# Nanobody variants against a Terrabacteria sulfotransferase family protein

Target, a sulfotransferase family protein from the Terrabacteria group: MPDFLIIGTQKGGTTSLYNYLIQHPQILPASQKEVHFFDLKFHHGIDWYRQQFPPRESNPLMLTGEASPYYLFHPLVPHRVKELFPQVKLIVLLRNPVERAWSHYNHEVRWGFETLSFAEAIAQEPARLAGEVEKMWDDPNYYSYNHQHYTYLSRGMYGNQLKSWMELFPKEQFLIRSSEAFYANPAAILSETLAFLGLPLMEIADYPKYNAGEYATLPEGLQSTLNQYFQPHNQHLLDEFSLNFSWD

Starting nanobody (VHH): QWQLVESGGGLVQAGGSLRLSCTASGFTFSHYRMGWYRQTAGNEREWVAFILTPKYAKYADSVEGRFTISRDNAKNTVYLQMNSLKPEDTAVYYCAADRDADDHPDGYDYWGQGTPVTVSS

A model of the two together, with the target as the first chain:
Amino acid sequence: MPDFLIIGTQKGGTTSLYNYLIQHPQILPASQKEVHFFDLKFHHGIDWYRQQFPPRESNPLMLTGEASPYYLFHPLVPHRVKELFPQVKLIVLLRNPVERAWSHYNHEVRWGFETLSFAEAIAQEPARLAGEVEKMWDDPNYYSYNHQHYTYLSRGMYGNQLKSWMELFPKEQFLIRSSEAFYANPAAILSETLAFLGLPLMEIADYPKYNAGEYATLPEGLQSTLNQYFQPHNQHLLDEFSLNFSWD
Amino acid sequence: QWQLVESGGGLVQAGGSLRLSCTASGFTFSHYRMGWYRQTAGNEREWVAFILTPKYAKYADSVEGRFTISRDNAKNTVYLQMNSLKPEDTAVYYCAADRDADDHPDGYDYWGQGTPVTVSS
Repeated sequence: MPDFLIIGTQKGGTTSLYNYLIQHPQILPASQKEVHFFDLKFHHGIDWYRQQFPPRESNPLMLTGEASPYYLFHPLVPHRVKELFPQVKLIVLLRNPVERAWSHYNHEVRWGFETLSFAEAIAQEPARLAGEVEKMWDDPNYYSYNHQHYTYLSRGMYGNQLKSWMELFPKEQFLIRSSEAFYANPAAILSETLAFLGLPLMEIADYPKYNAGEYATLPEGLQSTLNQYFQPHNQHLLDEFSLNFSWD
Repeated sequence: QWQLVESGGGLVQAGGSLRLSCTASGFTFSHYRMGWYRQTAGNEREWVAFILTPKYAKYADSVEGRFTISRDNAKNTVYLQMNSLKPEDTAVYYCAADRDADDHPDGYDYWGQGTPVTVSS
């Protein structure tokens, strides 16, 4: 059963952070990094989720957890986590939402989920999402392909996502850091995460990036437009949640 | 409601080939990851392959290089082309579908009834 969850954001470095954490001698890895219980597999039930973690009955000093970065954005997940694991520690990496959107788009193109250009895809995002959140609320078993795959801009609107989570969990159960600080100094963010988990500090020999993709830089005109789009939302997010990091 | 129907199983000699098909209905096929599993009596189901999109598929080590998974979204059908078959490939083969669009090999929601494959020496 998880002591911690890395809940987001997608394309924010969550795979790397998890892979560094599971090198700690007091952290037992889940069966896979992205278990996707609370977002996609909740209908399998809690016994299925328990099976994704190693047995713990004999060692109270060991922690376990998983990283499913869709959890942050999924509208039902905060309630599902609160009901089953109200004491769980929550870890969030927030990336510059323009860079997150571009990385997300290239991921979807690489795996063949997206066939539109980036400009077309972000223009179509409202139409693709129309009514999807309502369907997800109306039927807990409804799977929204569009909400999972085509939310390039929406997933960068972190304020509403964090609001939903913090209505259910106290601030002290969250560690929120910027992906940029993590990329610049992964050892520092690992140390802060271990301290947050109540674990001894650990040094690791190497900090390789996991799931790193190579892709072109975002066209300058679109970057300027998206910077303007996100700027007031970014400022409100940082002020509202007393976050002490900045984006370029 | 939803349905997955496998076909194409049968008896084949070692070194031979078979092509399995699985036709889906009752859900938006192109939105689902499709996979193949196999099971021998008294054992757990073993993952064989999955396909996320026409561009992205993965295989178990035991079948890589011999088996090819593909999908035709227009026909709501996933295929498993099995070449260079070995007696160890004898099993009941199951088609599966999953709303999880990640590249992980487990956790499927929907299962077919299975199609038996026997590879004789």

The site spanned helices and loops of the target. One stretch presented Leu40, Lys41, His43 and His44, while others supplied the aromatic rings of Trp111, Phe113, Tyr143 and Tyr145. The nanobody met this surface with its three binding loops, CDR1, CDR2 and CDR3. Residues are numbered sequentially along each chain, without an antibody numbering scheme. All structures were modelled, and their binding effects were predicted rather than measured.

## 1. Arg99Asn

Arg99Asn was expected to leave binding unchanged from the starting design, the first parent. In CDR3, arginine had rested against target His43 and Tyr143 and hydrogen-bonded to the Asn141 backbone, while its own backbone bonded to Tyr143. Asparagine kept only the Tyr143 packing, so the arginine's longer reach appeared dispensable. The parent was retained.

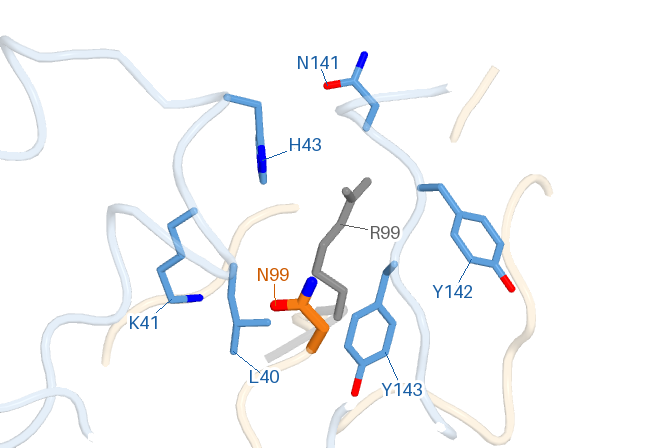
Arg99Asn, with the old side chain in gray, the new one in orange, and target residues including His43, Asn141 and Tyr143 in blue. The close-ups each come from a single predicted structure, whose polar contacts are dashed; the text goes by what most predictions agree on, which may be fewer bonds.

## 2. His31Met

Carrying His31Met, the nanobody was predicted to be a far weaker binder than the parent. The CDR1 histidine had lain against target Tyr145, but the variant could not be placed reliably on the target. A flexible chain may have been a poor substitute for a flat ring beside tyrosine.

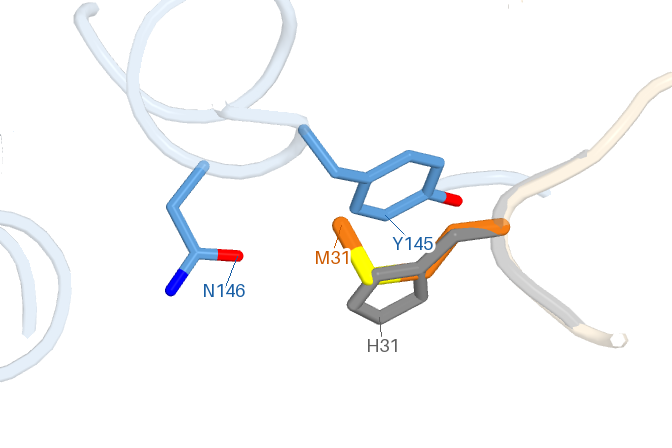
His31Met, overlaid on the parent's pose beside target Tyr145 and Asn146.

## 3. Gly107Thr

The model suggested that Gly107Thr did not affect recognition of the target. Threonine preserved the hydrogen bond from the CDR3 backbone to target Lys41 and added packing and a hydrogen bond with Trp48. Elsewhere, binder Asp100 lost its salt bridge to Lys41, and binder Asp102 its hydrogen bond to target His36. Gains and losses may have cancelled, and glycine was kept.

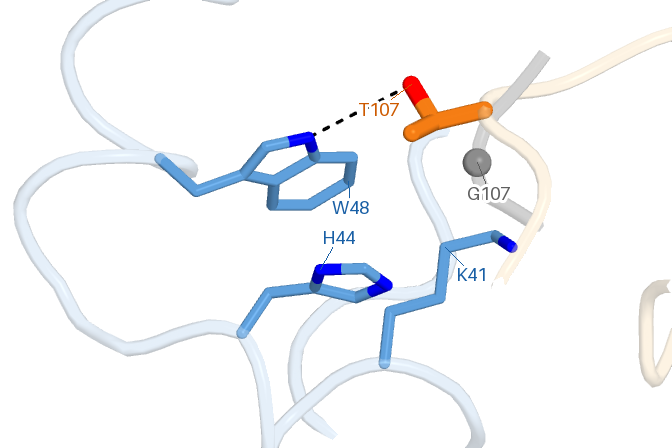
Gly107Thr with target Lys41, His44 and Trp48.

## 4. Tyr56Met

The modelled interface after Tyr56Met was plausibly as stable as before. Methionine took over the CDR2 tyrosine's contact with target Trp111, which binder Leu52 now also touched. A sizeable nonpolar surface seemed sufficient against the indole ring, although the mutation was not carried forward.

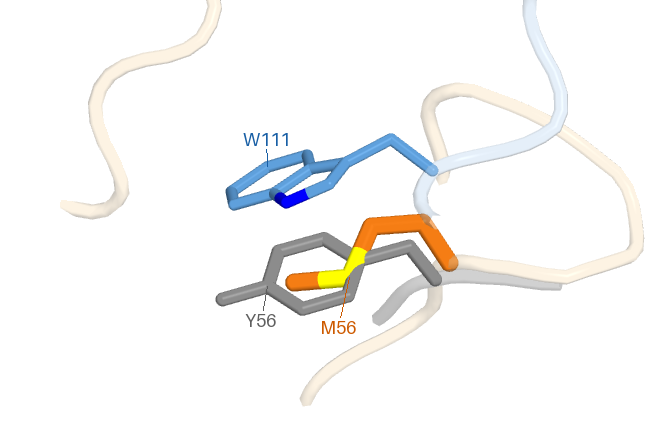
Tyr56Met beside target Trp111.

## 5. Arg99Tyr

Arg99Tyr was expected to weaken binding severely. No dependable binding pose emerged, leaving the fate of the contacts with target His43, Asn141 and Tyr143 unknown. Since the smaller asparagine had been tolerated, difficulty fitting a rigid ring was a likelier cause than loss of the positive charge.

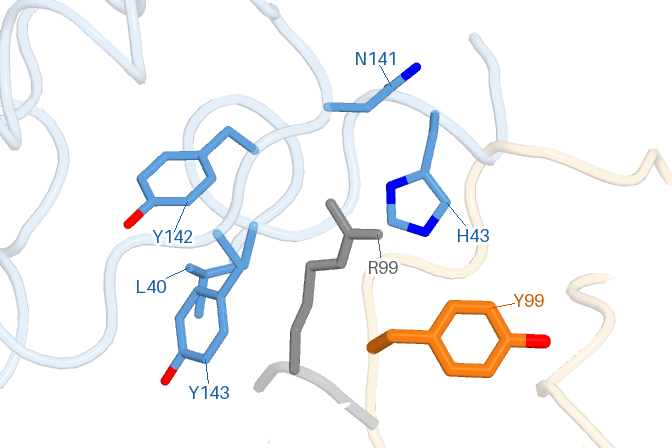
Arg99Tyr, superimposed on the parent's pose near target His43, Asn141 and Tyr143.

## 6. His31Ile

With His31Ile, the nanobody was predicted to bind much more weakly than the parent. The mutation removed the ring that had met target Tyr145, and the variant's position on the target was uncertain. Like methionine, the branched isoleucine suggested that hydrophobicity alone could not replace histidine.

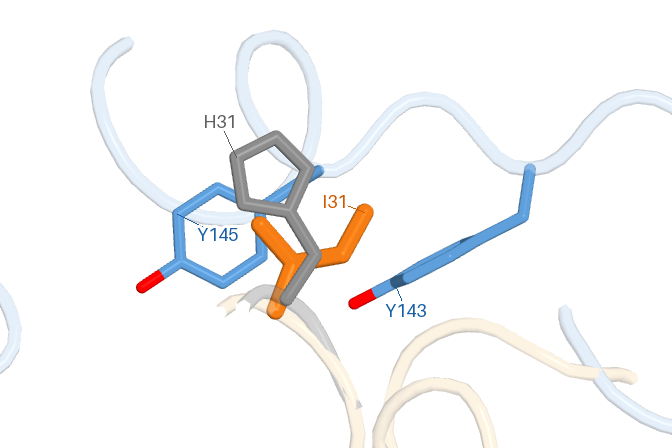
His31Ile, laid onto the parent's pose with target Tyr143 and Tyr145.

## 7. Gly107Ser

According to the model, Gly107Ser made no appreciable difference to target recognition. The backbone hydrogen bond to target Lys41 persisted, as it had with threonine, which may explain the tolerance for small side chains here. Binder Asp100 again lost its salt bridge to Lys41 without an evident net cost. The parent remained unchanged.

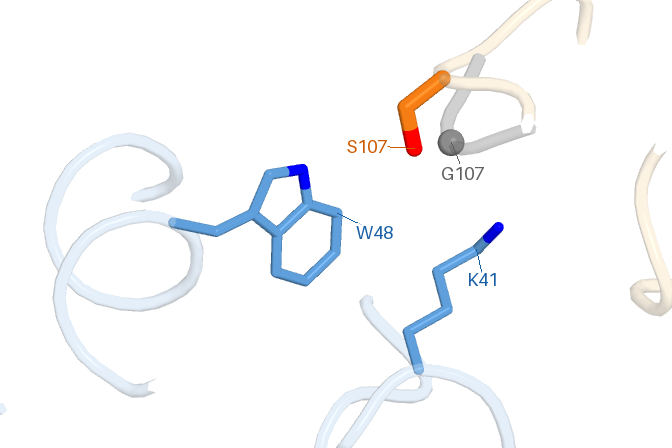
Gly107Ser near target Lys41 and Trp48.

## 8. His31Leu

After His31Leu, the interface was predicted to be far less stable. The model found no convincing arrangement to show whether leucine could take over the contact with target Tyr145. Methionine, isoleucine and leucine together pointed to a need for histidine's flat shape, its polar nitrogens, or both.

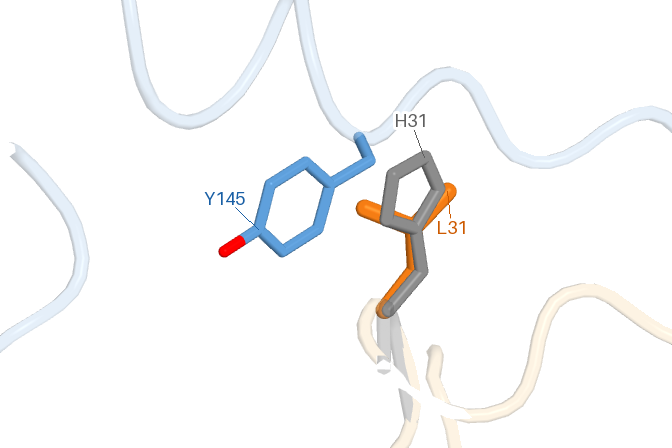
His31Leu, placed in the parent's pose next to target Tyr145.

## 9. Asp109Ser

The expectation for Asp109Ser was a large loss of binding. The CDR3 aspartate had hydrogen-bonded to target His43 and His44, whereas the variant had no reliable bound structure. Serine, being shorter and uncharged, probably could not engage the neighbouring histidines as a carboxylate did.

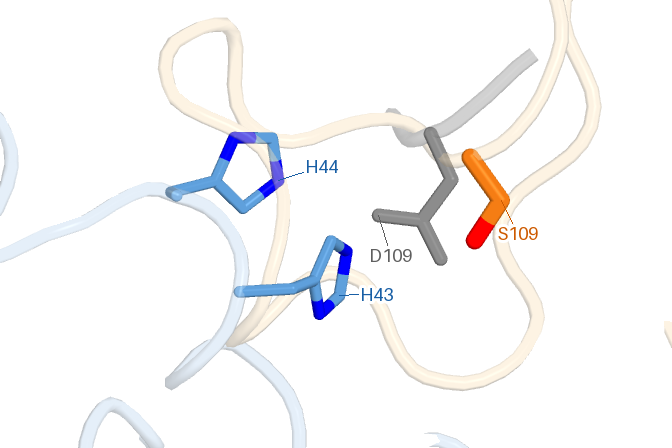
Asp109Ser, overlaid on the parent's pose with target His43 and His44.

## 10. Asp100Ser

Carrying Asp100Ser, the nanobody was predicted to be a stronger binder, and it became the parent. Aspartate had packed against target Leu40 and Lys41 and formed a salt bridge with the lysine, while serine only grazed Leu40. Nearby in CDR3, Asp102 lost its hydrogen bond to target His36 but also escaped the like charge of Glu34. Binder Leu52 gained contact with target Trp111. Reduced repulsion and added packing may have outweighed a salt bridge that had already seemed expendable.

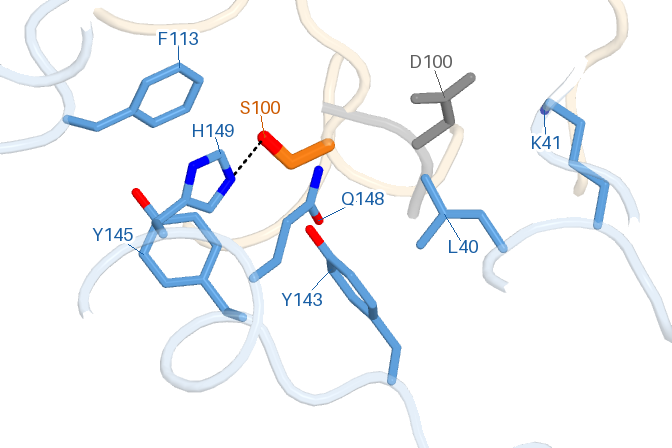
Asp100Ser amid target residues including Leu40, Lys41 and Tyr143.

## 11. Arg33Lys

The model suggested that Arg33Lys enhanced recognition, and the mutation joined Asp100Ser in the parent. The CDR1 arginine had held a positive charge close to target Lys41. Lysine, though also positive, made no persistent target contact, and binder His104 gained packing against target Val35. The benefit plausibly came from easing repulsion at Lys41.

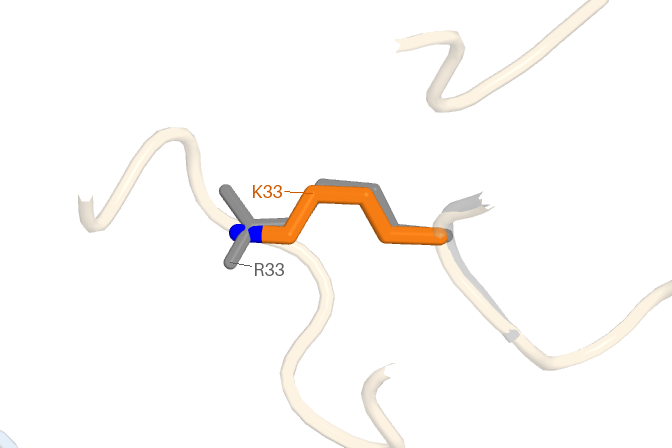
Arg33Lys, with no target residue near enough to be drawn.

## 12. Ala101Pro

The computed interface after Ala101Pro was more stable, so this mutation was also carried forward. Alanine had touched target Phe113 and His149, whereas proline lay against Tyr143. Binder Arg99 shifted its packing from Tyr143 to target Asn141, and binder Ser100 gained hydrogen bonds to the target's Leu40 backbone and, through its own backbone, to Lys41. Proline restricts backbone rotation and may have held CDR3 in a shape suited to these bonds.

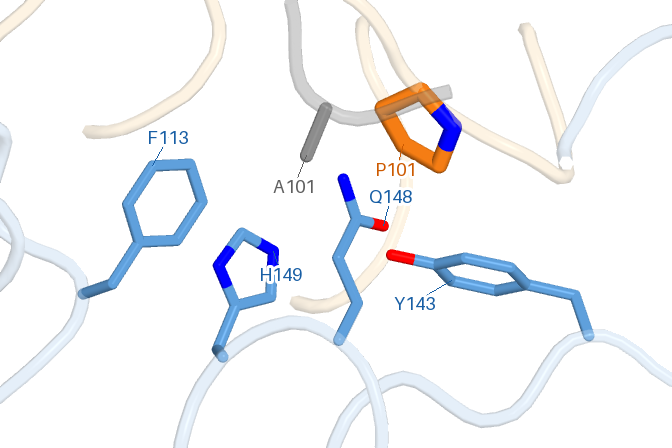
Ala101Pro with target Phe113, Tyr143, Gln148 and His149.

## 13. Ser100Ile

Ser100Ile was expected to weaken binding greatly relative to the parent, now Arg33Lys + Asp100Ser + Ala101Pro. Isoleucine still packed against target Leu40 and Tyr143, but serine's hydrogen bonds to Leu40 and Lys41 disappeared, as did the bond from binder His104 to the target's Glu34 backbone. Taken with the aspartate result, this implied a preference for a small, neutral, polar residue.

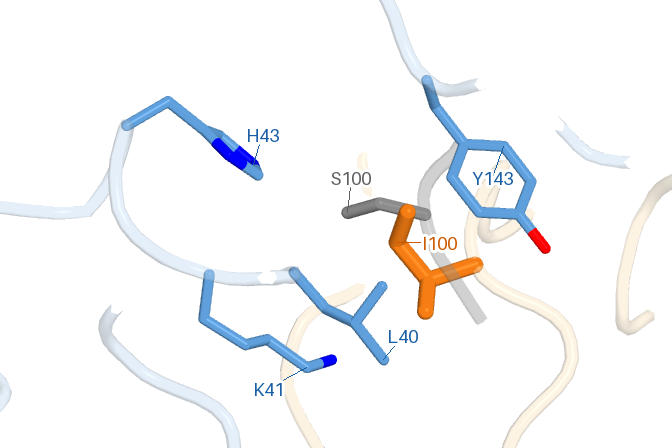
Ser100Ile beside target Leu40, Lys41, His43 and Tyr143.

## 14. Asp98Gln

With Asp98Gln, the nanobody was modelled as a far weaker binder than the parent. The CDR3 aspartate's salt bridge to target Lys41 gave way to a glancing contact, and binder Ser100 lost its backbone bond to the same lysine. Binder Asp102 formed a new salt bridge with Lys41, apparently without compensating. The placement of the negative charge therefore seemed to matter.

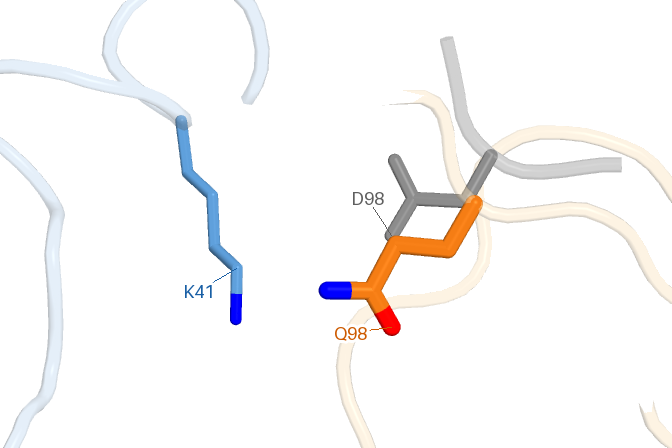
Asp98Gln next to target Lys41.

## 15. Tyr56Asn

The model indicated that Tyr56Asn strongly hindered recognition. Asparagine still touched target Trp111, but binder Leu52 and Asp103 lost their packing against that ring. Methionine had been tolerated in an earlier parent, so a short polar amide probably offered too little nonpolar surface to support the cluster around Trp111.

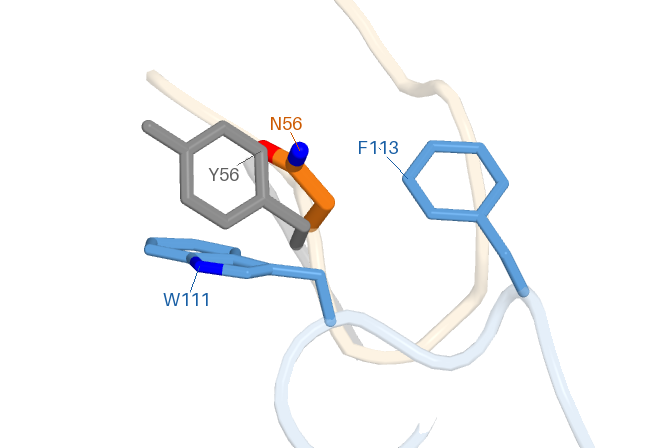
Tyr56Asn with target Trp111 and Phe113.

## 16. Leu52Trp

The modelled interface after Leu52Trp was plausibly less stable. The CDR2 leucine had spanned target Trp111 and Phe113, while tryptophan kept only Phe113. New packing appeared, including binder Tyr32 against target Tyr143 and binder Tyr56 against Phe113, but binder Ser100 lost its hydrogen bond and packing with target Leu40. The larger ring may have shifted how the loops sat on the target.

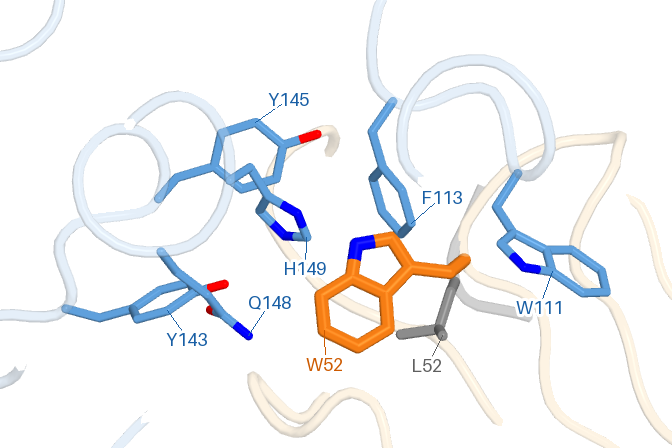
Leu52Trp among target residues including Trp111, Phe113 and Tyr143.

## 17. Pro101Gln

Pro101Gln was expected to reduce binding sharply, and proline was retained. Glutamine left target Tyr143 for Phe113 and His149, the partners alanine had used, and binder Ser100 lost its hydrogen bonds to target Leu40 and Lys41. This reversal supported the inference that proline acted by shaping the loop.

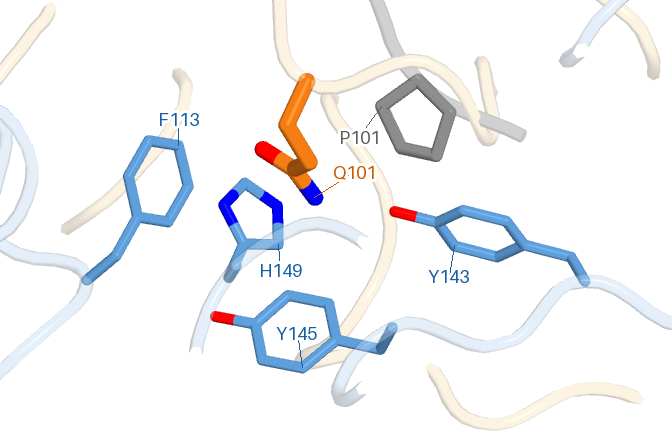
Pro101Gln near target Phe113, Tyr143, Tyr145 and His149.

## Final design and the target's preferences

The highest-ranked design was Arg33Lys + Asp100Ser + Ala101Pro. It was predicted to bind far better than the starting nanobody, and its interface was modelled with confidence.

Final sequence: QWQLVESGGGLVQAGGSLRLSCTASGFTFSHYKMGWYRQTAGNEREWVAFILTPKYAKYADSVEGRFTISRDNAKNTVYLQMNSLKPEDTAVYYCAADRSPDDHPDGYDYWGQGTPVTVSS

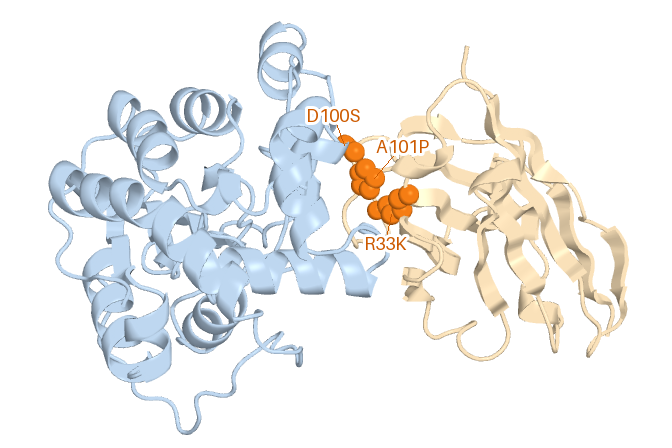
The whole final complex, with the target in pale blue, the binder in pale orange, and the side chains that differ from the start as orange spheres.

On the polar side of the site, the predictions favored precisely placed acids: binder Asp98 facing target Lys41, and binder Asp109 facing target His43 and His44. Between them in CDR3, they favored a small, neutral hydrogen-bonding residue at 100, followed by proline against target Tyr143. Binder position 107 bonded through its backbone and accepted glycine, serine or threonine, while position 99 accepted arginine or asparagine.

On the aromatic side, the predictions favored binder His31 against target Tyr145, a medium-sized hydrophobic residue at 52 across target Trp111 and Phe113, and tyrosine or methionine at 56 against Trp111. They argued against aliphatic replacements at binder position 31, bulky rings at 52 or 99, a short polar residue at 56, and neutral replacements at 98 or 109. They also disfavored aspartate or isoleucine at 100, loss of proline at 101, and an arginine at 33 that brought like charge close to target Lys41.